Designing a minibinder against dUTPase

Target, dUTPase: MADMILTRELFRHMCEEQEKLDKHIYESRDVKEPSLKGLDIGYTSEANEAVKELKKDWKWWTTKERDRERFIAELADCFHFVASMANKTRTVGYCYLAIELEYKKVSRLASEHYPDEDLIYKAVKGTVQESIASLIAIAEVLGATTDEIMTAFEESLEKNYTRMASGY

Starting binder: SDDEVDDENLEEELETAEKMVEKMKEVASMVSTAEKVVKKARDGIKSGDKDVAKKNIRILRRFRKALVEDQPEVFKDFQ

Computed backbone of the complex, before any changes:
Amino acid sequence: MADMILTRELFRHMCEEQEKLDKHIYESRDVKEPSLKGLDIGYTSEANEAVKELKKDWKWWTTKERDRERFIAELADCFHFVASMANKTRTVGYCYLAIELEYKKVSRLASEHYPDEDLIYKAVKGTVQESIASLIAIAEVLGATTDEIMTAFEESLEKNYTRMASGY
Amino acid sequence: SDDEVDDENLEEELETAEKMVEKMKEVASMVSTAEKVVKKARDGIKSGDKDVAKKNIRILRRFRKALVEDQPEVFKDFQ
């Protein structure tokens, strides 16, 4: 049985913390709330960065080994956008179930020892929920745990608050 | 649970879910997964595959419950 490492509790936590950060950004920087399309663009950018860290797992022109640590960090950045989108649409509960359903479609591949090309393709070409489910499956191929994802998310969250404090 | 989804109410359940998805389009842009589940349920009914229809309708009921909790002011009429 392949249980997704993104638990309902962790996803709820991510959305709660993201809501606080987003509110802080909008209030402290006097910037307009991004559109859902803008959040989707940001998500897609981070998803591509995550896939790039798999290196020779799909890049036929290189011998560089995957960077597991950077992949997990980029995945955490993807979660920020997914959480913002779930908050903006007020569908946190639905969004988790949709991600879980999309994950179940690929869960057999999550127990492989190498990230299947179909996972990588869907991570880049799928909808946000298809993509994040595929990236989660890739993380599981790489042996990532729920605790590692939580830690990476919190580290990325701290960096975002630090950027705000420095006046960037 | 799934005890309220049986052979006799498949069309009624699916029509409710279809209306739910239309409401989701009005308030959220991330509906493609729910739309795919609706399509699979409708295809199951058309082909007489009641197991496929019931499976997908049970998924839609889980989505409905989550949406009611997410936005009760919008989705309470679907529970």
């Amino acid at each position: 049985m392949a249980d997704m490492i993104l638990t309902r509790e962790l996803f709820r936590h991510m959305c709660e913390e993201q809501e606080k950060l987003d509110k802080h950004i909008y209030e402290s920087r006097d910037v307009k709330e991004p559109s859902l399309k803008g959040l989707d663009i940001g998500y897609t950018s981070e998803a591509n960065e995550a896939v790039k860290e798999l290196k020779k797992d799909w890049k036929w022109w290189t011998t560089k080994e995957r960077d597991r640590e950077r992949f997990i960090a980029e995945l955490a950045d993807c979660f920020h956008f997914v959480a913002s989108m779930a908050n903006k649409t007020r569908t946190v509960g639905y969004c988790y179930l949709a991600i879980e359903l999309e994950y179940k479609k690929v869960s057999r591949l999550a127990s492989e020892h190498y990230p299947d090309e179909d996972l990588i393709y869907k991570a880049v070409k799928g909808t946000v929920q298809e993509s994040i489910a595929s990236l989660i499956a890739i993380a599981e191929v790489l042996g990532a745990t729920t605790d590692e994802i939580m830690t990476a998310f919190e580290e990325s969250l701290e960096k975002n608050y630090t950027r705000m404090a420095s006046g960037y | 649970s799934d005890d309220e989804v049986d052979d006799e109410n498949l069309e009624e359940e699916l029509e409710t879910a279809e209306k739910m998805v239309e409401k989701m389009k009005e308030v959220a842009s991330m509906v493609s997964t729910a739309e795919k589940v609706v399509k699979k349920a409708r295809d199951g009914i058309k082909s007489g595959d009641k197991d496929v229809a019931k499976k997908n309708i049970r998924i839609l009921r889980r989505f409905r419950k989550a949406l009611v909790e997410d936005q009760p002011e919008v989705f309470k009429d679907f529970q």

Nothing here was tested at the bench: all structures and effects on binding are computed.

1. What does V27N+S29F+L67M do to the starting binder? Result: Computed binding goes up, and this becomes the running best. Ser29, in a binder loop, rested against target Leu36; Phe29 instead packs against Met85, Thr89, Cys95 and Val128. In helix 3, Met67 keeps leucine's contact with target Tyr94 and adds Thr91, while position 27 only grazes Thr89 either way. Burying a ring in a largely nonpolar patch plausibly helps, but no substitution is tested alone.

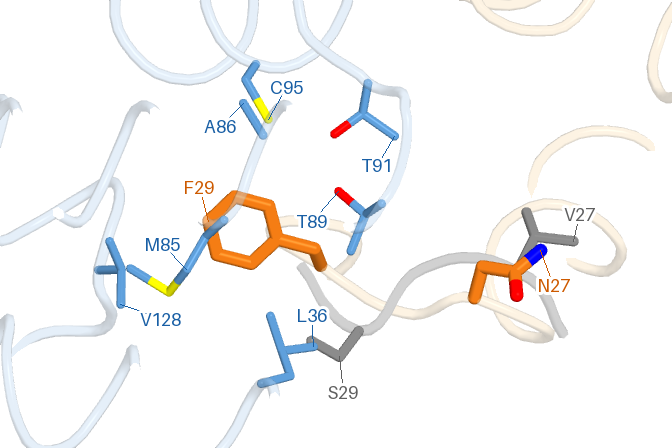
S29F and V27N near target Met85, Thr89, Cys95 and Val128, with old side chains gray, new ones orange and target residues blue. The close-ups each come from a single predicted structure, whose polar contacts are dashed; a bond that most other predictions lack is treated as absent in the text.

2. How does A66D, in helix 3, fare? Result: The design is less likely to bind, by the model. Like alanine, Asp66 sits against target Gly93 and Tyr94, and it adds a salt bridge to Arg8. The cost of partly burying a charge may offset that gain.

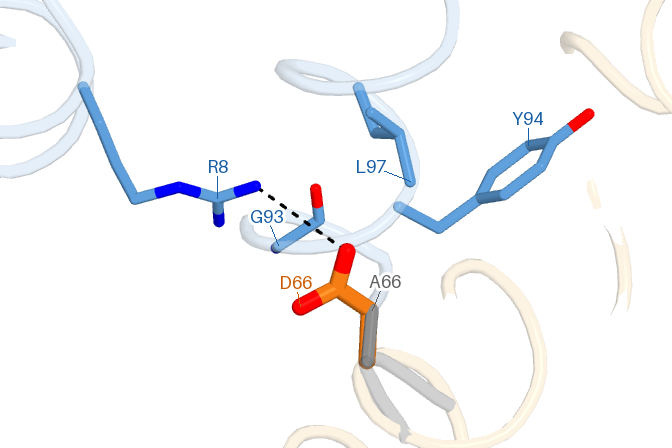
A66D with target Arg8, Gly93 and Tyr94.

3. What follows from N27Q+T33N+R62Y? Result: The combination is expected to reduce affinity. Gln27 still skims target Thr89, and Asn33 in helix 2 preserves threonine's hydrogen bonds to Glu102 and Gln129. In helix 3, Tyr62 gives up arginine's salt bridge to target Glu100 and most of its contact with Leu97, a possible cause of the decline.

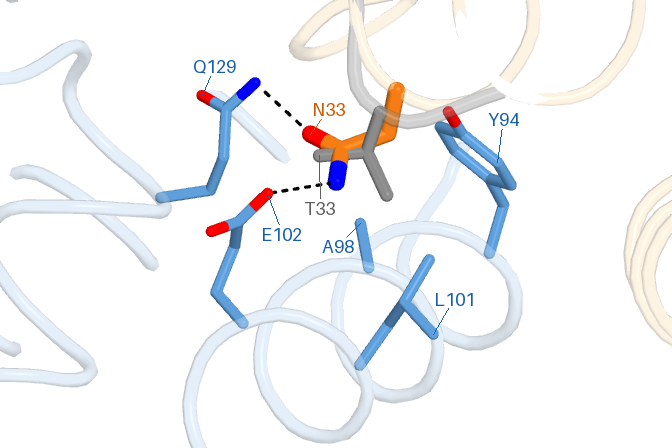
T33N with target Ala98, Glu102 and Gln129.

4. What about M24F+D70N+Q71M? Result: Computed binding stays about level, so the running best stands. Phe24 in helix 1 adds target Thr91 to methionine's contact with Tyr94. Asn70 reproduces aspartate's hydrogen bonds to the backbone of target Gly93 and Tyr94. Met71, in a loop, still leans on target Arg90 but cannot make glutamine's hydrogen bonds to the Thr89 and Arg90 backbone. Gains and losses may cancel.

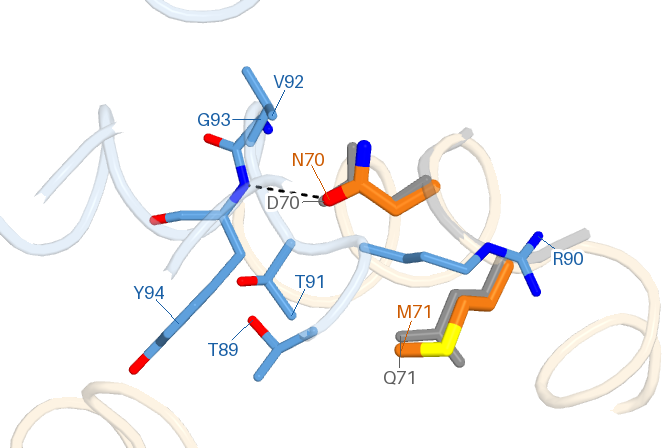
D70N and Q71M beside target Thr89 through Tyr94.

5. What happens with A34V, in helix 2? Result: Computed binding goes down. Valine still touches target Tyr94, but alanine's backbone hydrogen bond to it disappears, as does the bond from binder Ser32 to target Gln129. A larger side chain probably disturbs a close fit.

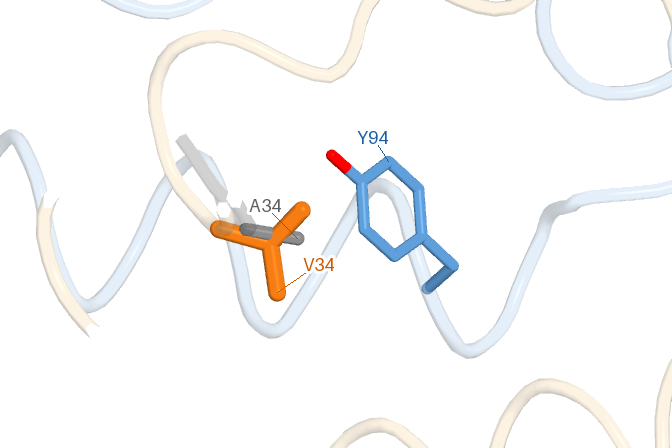
A34V beside target Tyr94.

6. How does the loop substitution M30T compare? Result: The model finds it about as likely to bind, and it is not kept. Met30 spread across target Cys95, Ala98, Ile99, Val128 and Gln129; the shorter threonine packs only against Gln129, though the backbone hydrogen bond to Tyr94 survives. The contacts do not explain why this costs so little.

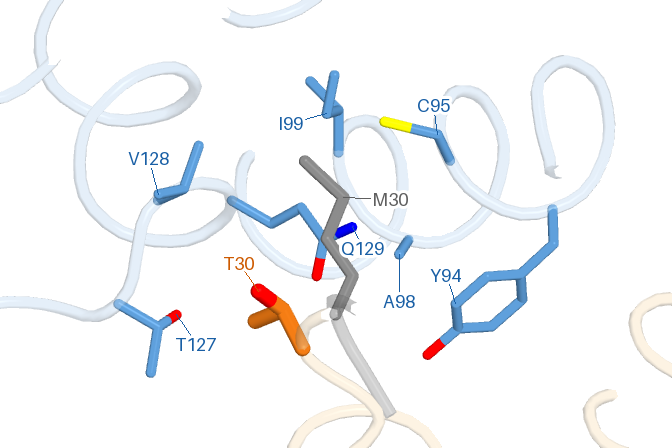
M30T with target Tyr94, Cys95, Ala98, Ile99, Val128 and Gln129.

7. What does K36Y+D70L+E73W bring? Result: Expected affinity hardly moves, and the running best stays. Tyr36 trades lysine's salt bridges with target Glu102 and Glu130 for packing against Lys105, removing a like-charge pairing there. Leu70 loses the hydrogen bonds to target Gly93 and Tyr94 but reaches Val92. Trp73 in helix 4 abandons glutamate's salt bridge to target Arg90. These polar links seem dispensable, or else compensated.

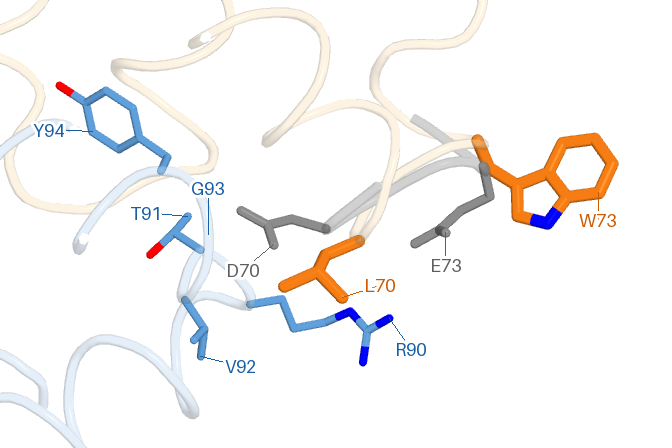
D70L and E73W near target Arg90 through Tyr94.

8. What is the effect of A34L? Result: By the model, binding becomes less likely. Leucine, like valine, touches target Tyr94 without the backbone hydrogen bond, and binder Ser32 and Thr33 lose their bonds to target Gln129. Since leucine suits helices well, size is the likelier problem.

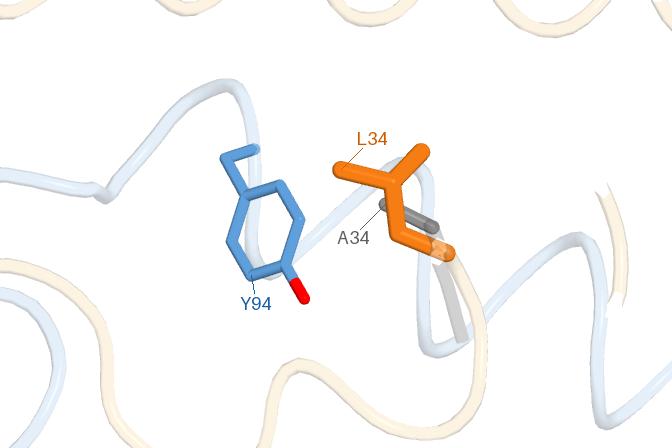
A34L beside target Tyr94.

9. How does N27M+A28T+A66P turn out? Result: Computed binding falls steeply. Met27 loses asparagine's faint touch on target Thr89, which Thr28 now contacts. Pro66 meets target Gly93 and Leu97 rather than Gly93 and Tyr94, and binder Phe29 leaves Met85, Thr89 and Val128 for Asp40. Proline lacks the backbone NH a helix needs and may distort helix 3, though its share of the loss is unknown.

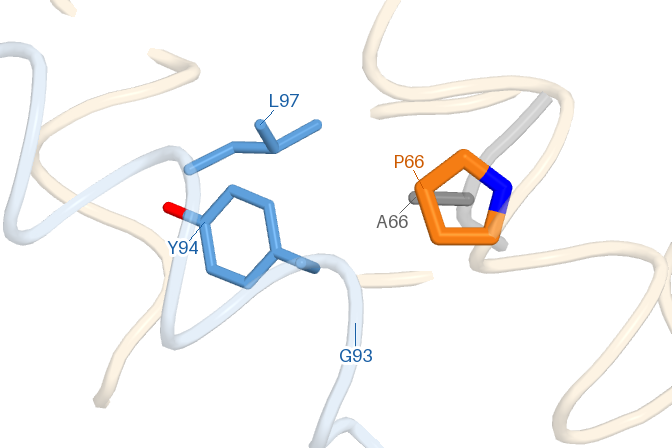
A66P with target Gly93, Tyr94 and Leu97.

10. What does T33I do? Result: Affinity is expected to stay much the same, so Thr33 remains. Threonine hydrogen-bonded to target Glu102 and Gln129; isoleucine packs against both, adds Glu130 and retains Ala98. The extra packing may make up for the missing hydroxyl.

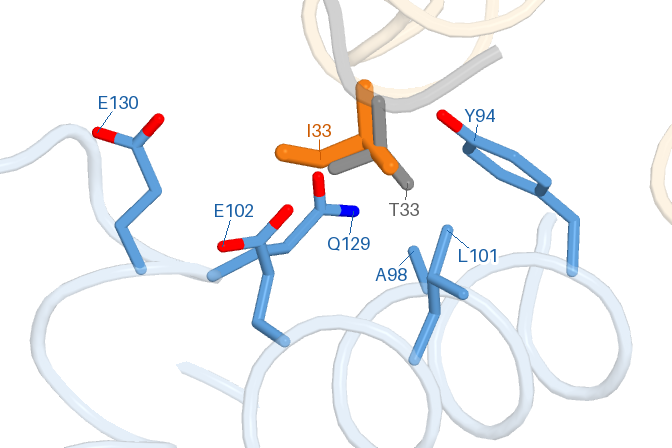
T33I with target Ala98, Glu102, Gln129 and Glu130.

11. How does M24W, in helix 1, perform? Result: It is expected to reduce affinity. Tryptophan keeps target Tyr94 and adds Thr91, but binder Phe29 lets go of target Thr89, and Met30 and Ser32 lose contacts with Gln129. The wide ring may displace the neighboring loop.

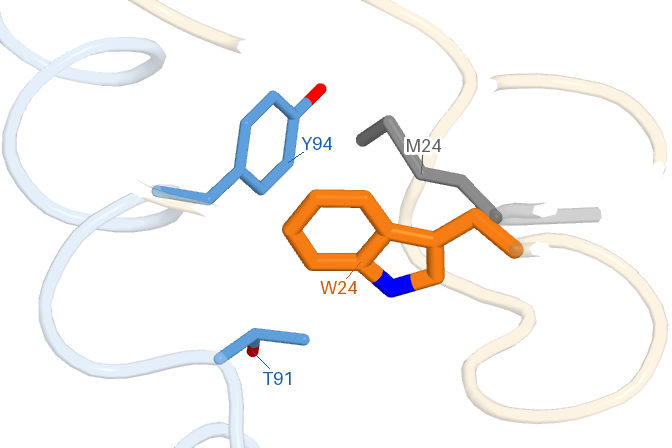
M24W with target Thr91 and Tyr94.

12. And A66G? Result: Computed binding drops. Alanine nestled against target Gly93 and Tyr94, whereas glycine only brushes them and Leu97. A new salt bridge from binder Glu69 to target Arg8 does not rescue the design. Removing the methyl probably costs both packing and helix stability.

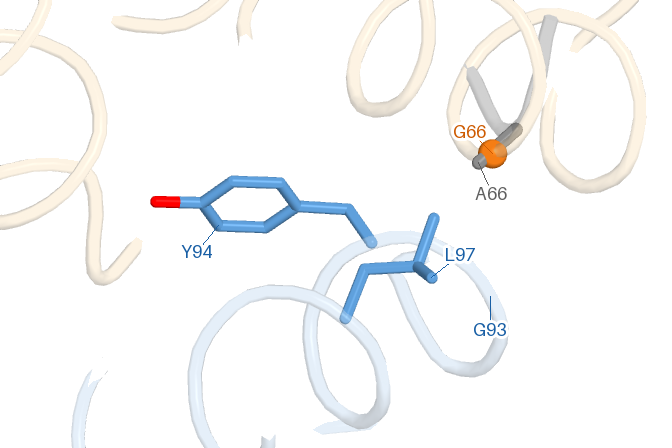
A66G with target Gly93, Tyr94 and Leu97.

13. What comes of M24V? Result: The model makes this design less likely to bind. Valine still contacts target Tyr94, but that residue loses its hydrogen bond with binder Ala34 and its packing with Ala66. A short, branched side chain may support the fit around the tyrosine less well than methionine.

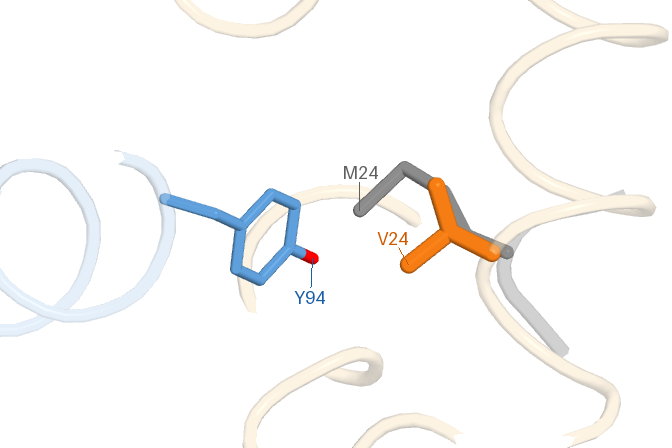
M24V beside target Tyr94.

14. How does F63I, in helix 3, fare? Result: It is expected to enhance affinity and becomes the running best. Isoleucine packs against target Tyr94 and Leu97, just as phenylalanine did, while contact with target Gly93 passes from binder Ala66 to Asp70. A smaller hydrophobic side chain may let the helix settle better, but the contacts alone hardly explain the gain.

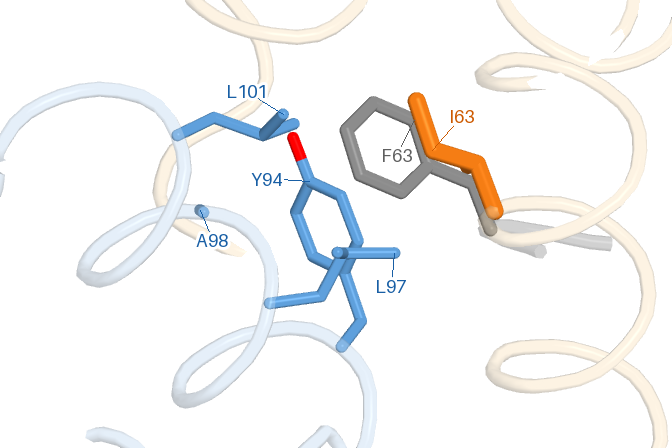
F63I with target Tyr94, Leu97, Ala98 and Leu101.

15. What does K36S, in helix 2, change? Result: Computed binding is essentially unchanged, and Lys36 is retained. Serine makes no lasting target contact, shedding both the salt bridges to Glu102 and Glu130 and the proximity to Lys105. Attraction and repulsion may have roughly balanced.

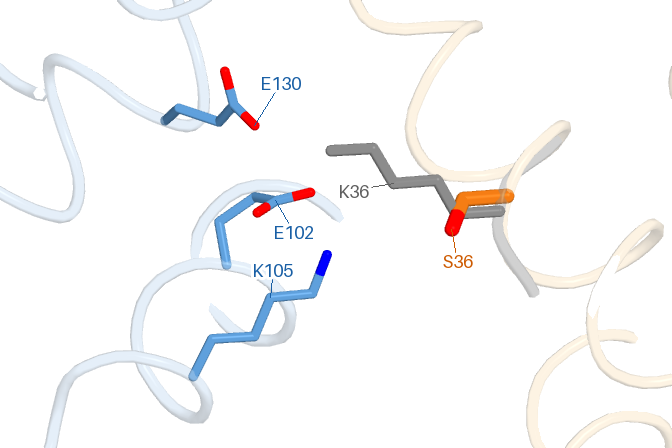
K36S with target Glu102, Lys105 and Glu130.

16. What about N9D+L60F+A66D? Result: The design is about as likely to bind, by the model, and is set aside. Binder positions 9 and 60 have no persistent target contact before or after. Asp66 keeps alanine's contact with target Tyr94, adds Gly93 and again pairs with Arg8. The penalty of round 2 is absent, perhaps because of Ile63 or the accompanying substitutions.

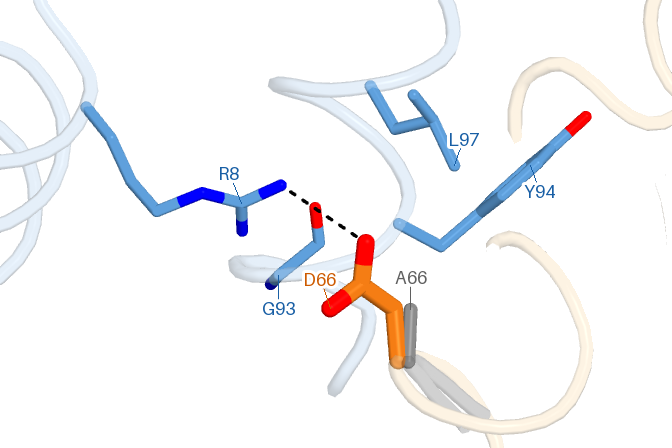
A66D with target Arg8, Gly93, Tyr94 and Leu97.

17. What follows from M24Q+F29Y+R62Y? Result: A large loss of affinity is predicted. Gln24 leaves target Tyr94 and merely grazes Thr91. Tyr29 vacates the patch of Met85, Thr89, Cys95 and Val128 for Leu36, perhaps because its hydroxyl is hard to bury. Tyr62 again forfeits the salt bridge to target Glu100 and most contact with Leu97. Any of these could contribute.

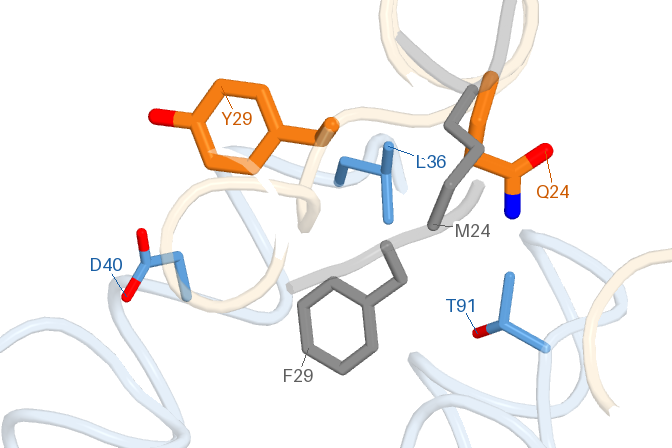
F29Y and M24Q with target Leu36, Asp40 and Thr91, the old binder laid onto the new pose.

The best design overall comes from round 14 and carries V27N+S29F+F63I+L67M. It is more likely to bind than the start, by the model, and its interface is predicted with confidence.

Final binder: SDDEVDDENLEEELETAEKMVEKMKENAFMVSTAEKVVKKARDGIKSGDKDVAKKNIRILRRIRKAMVEDQPEVFKDFQ

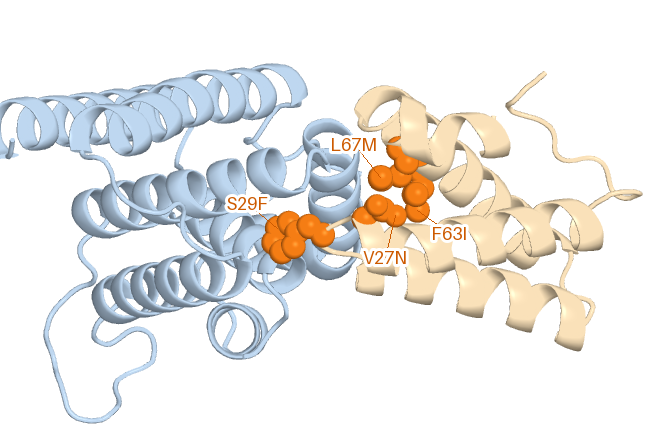
The final complex, with the target pale blue, the binder pale orange and side chains that differ from the start as orange spheres.

What does this target want? The predictions favor a close, nonpolar fit around its Tyr94. On the binder, that means methionine at 24, alanine at 34 and 66, and isoleucine over phenylalanine at 63. They also favor Phe29 in the patch around target Met85 and Val128, with Met67 beside Tyr94, although these arrived together. Arg62, paired with target Glu100, seems worth keeping, but is never replaced alone.

Binder positions 30, 33 and 36 tolerate the single substitutions tried, and the polar contacts of 70, 71 and 73 can be traded in combination with little computed change. The predictions argue against valine or tryptophan at 24, added bulk at 34 and glycine at 66, where aspartate also brings no gain. Proline at 66, glutamine at 24 and tyrosine at 29 or 62 are suspect, though only as parts of combinations that lower computed binding.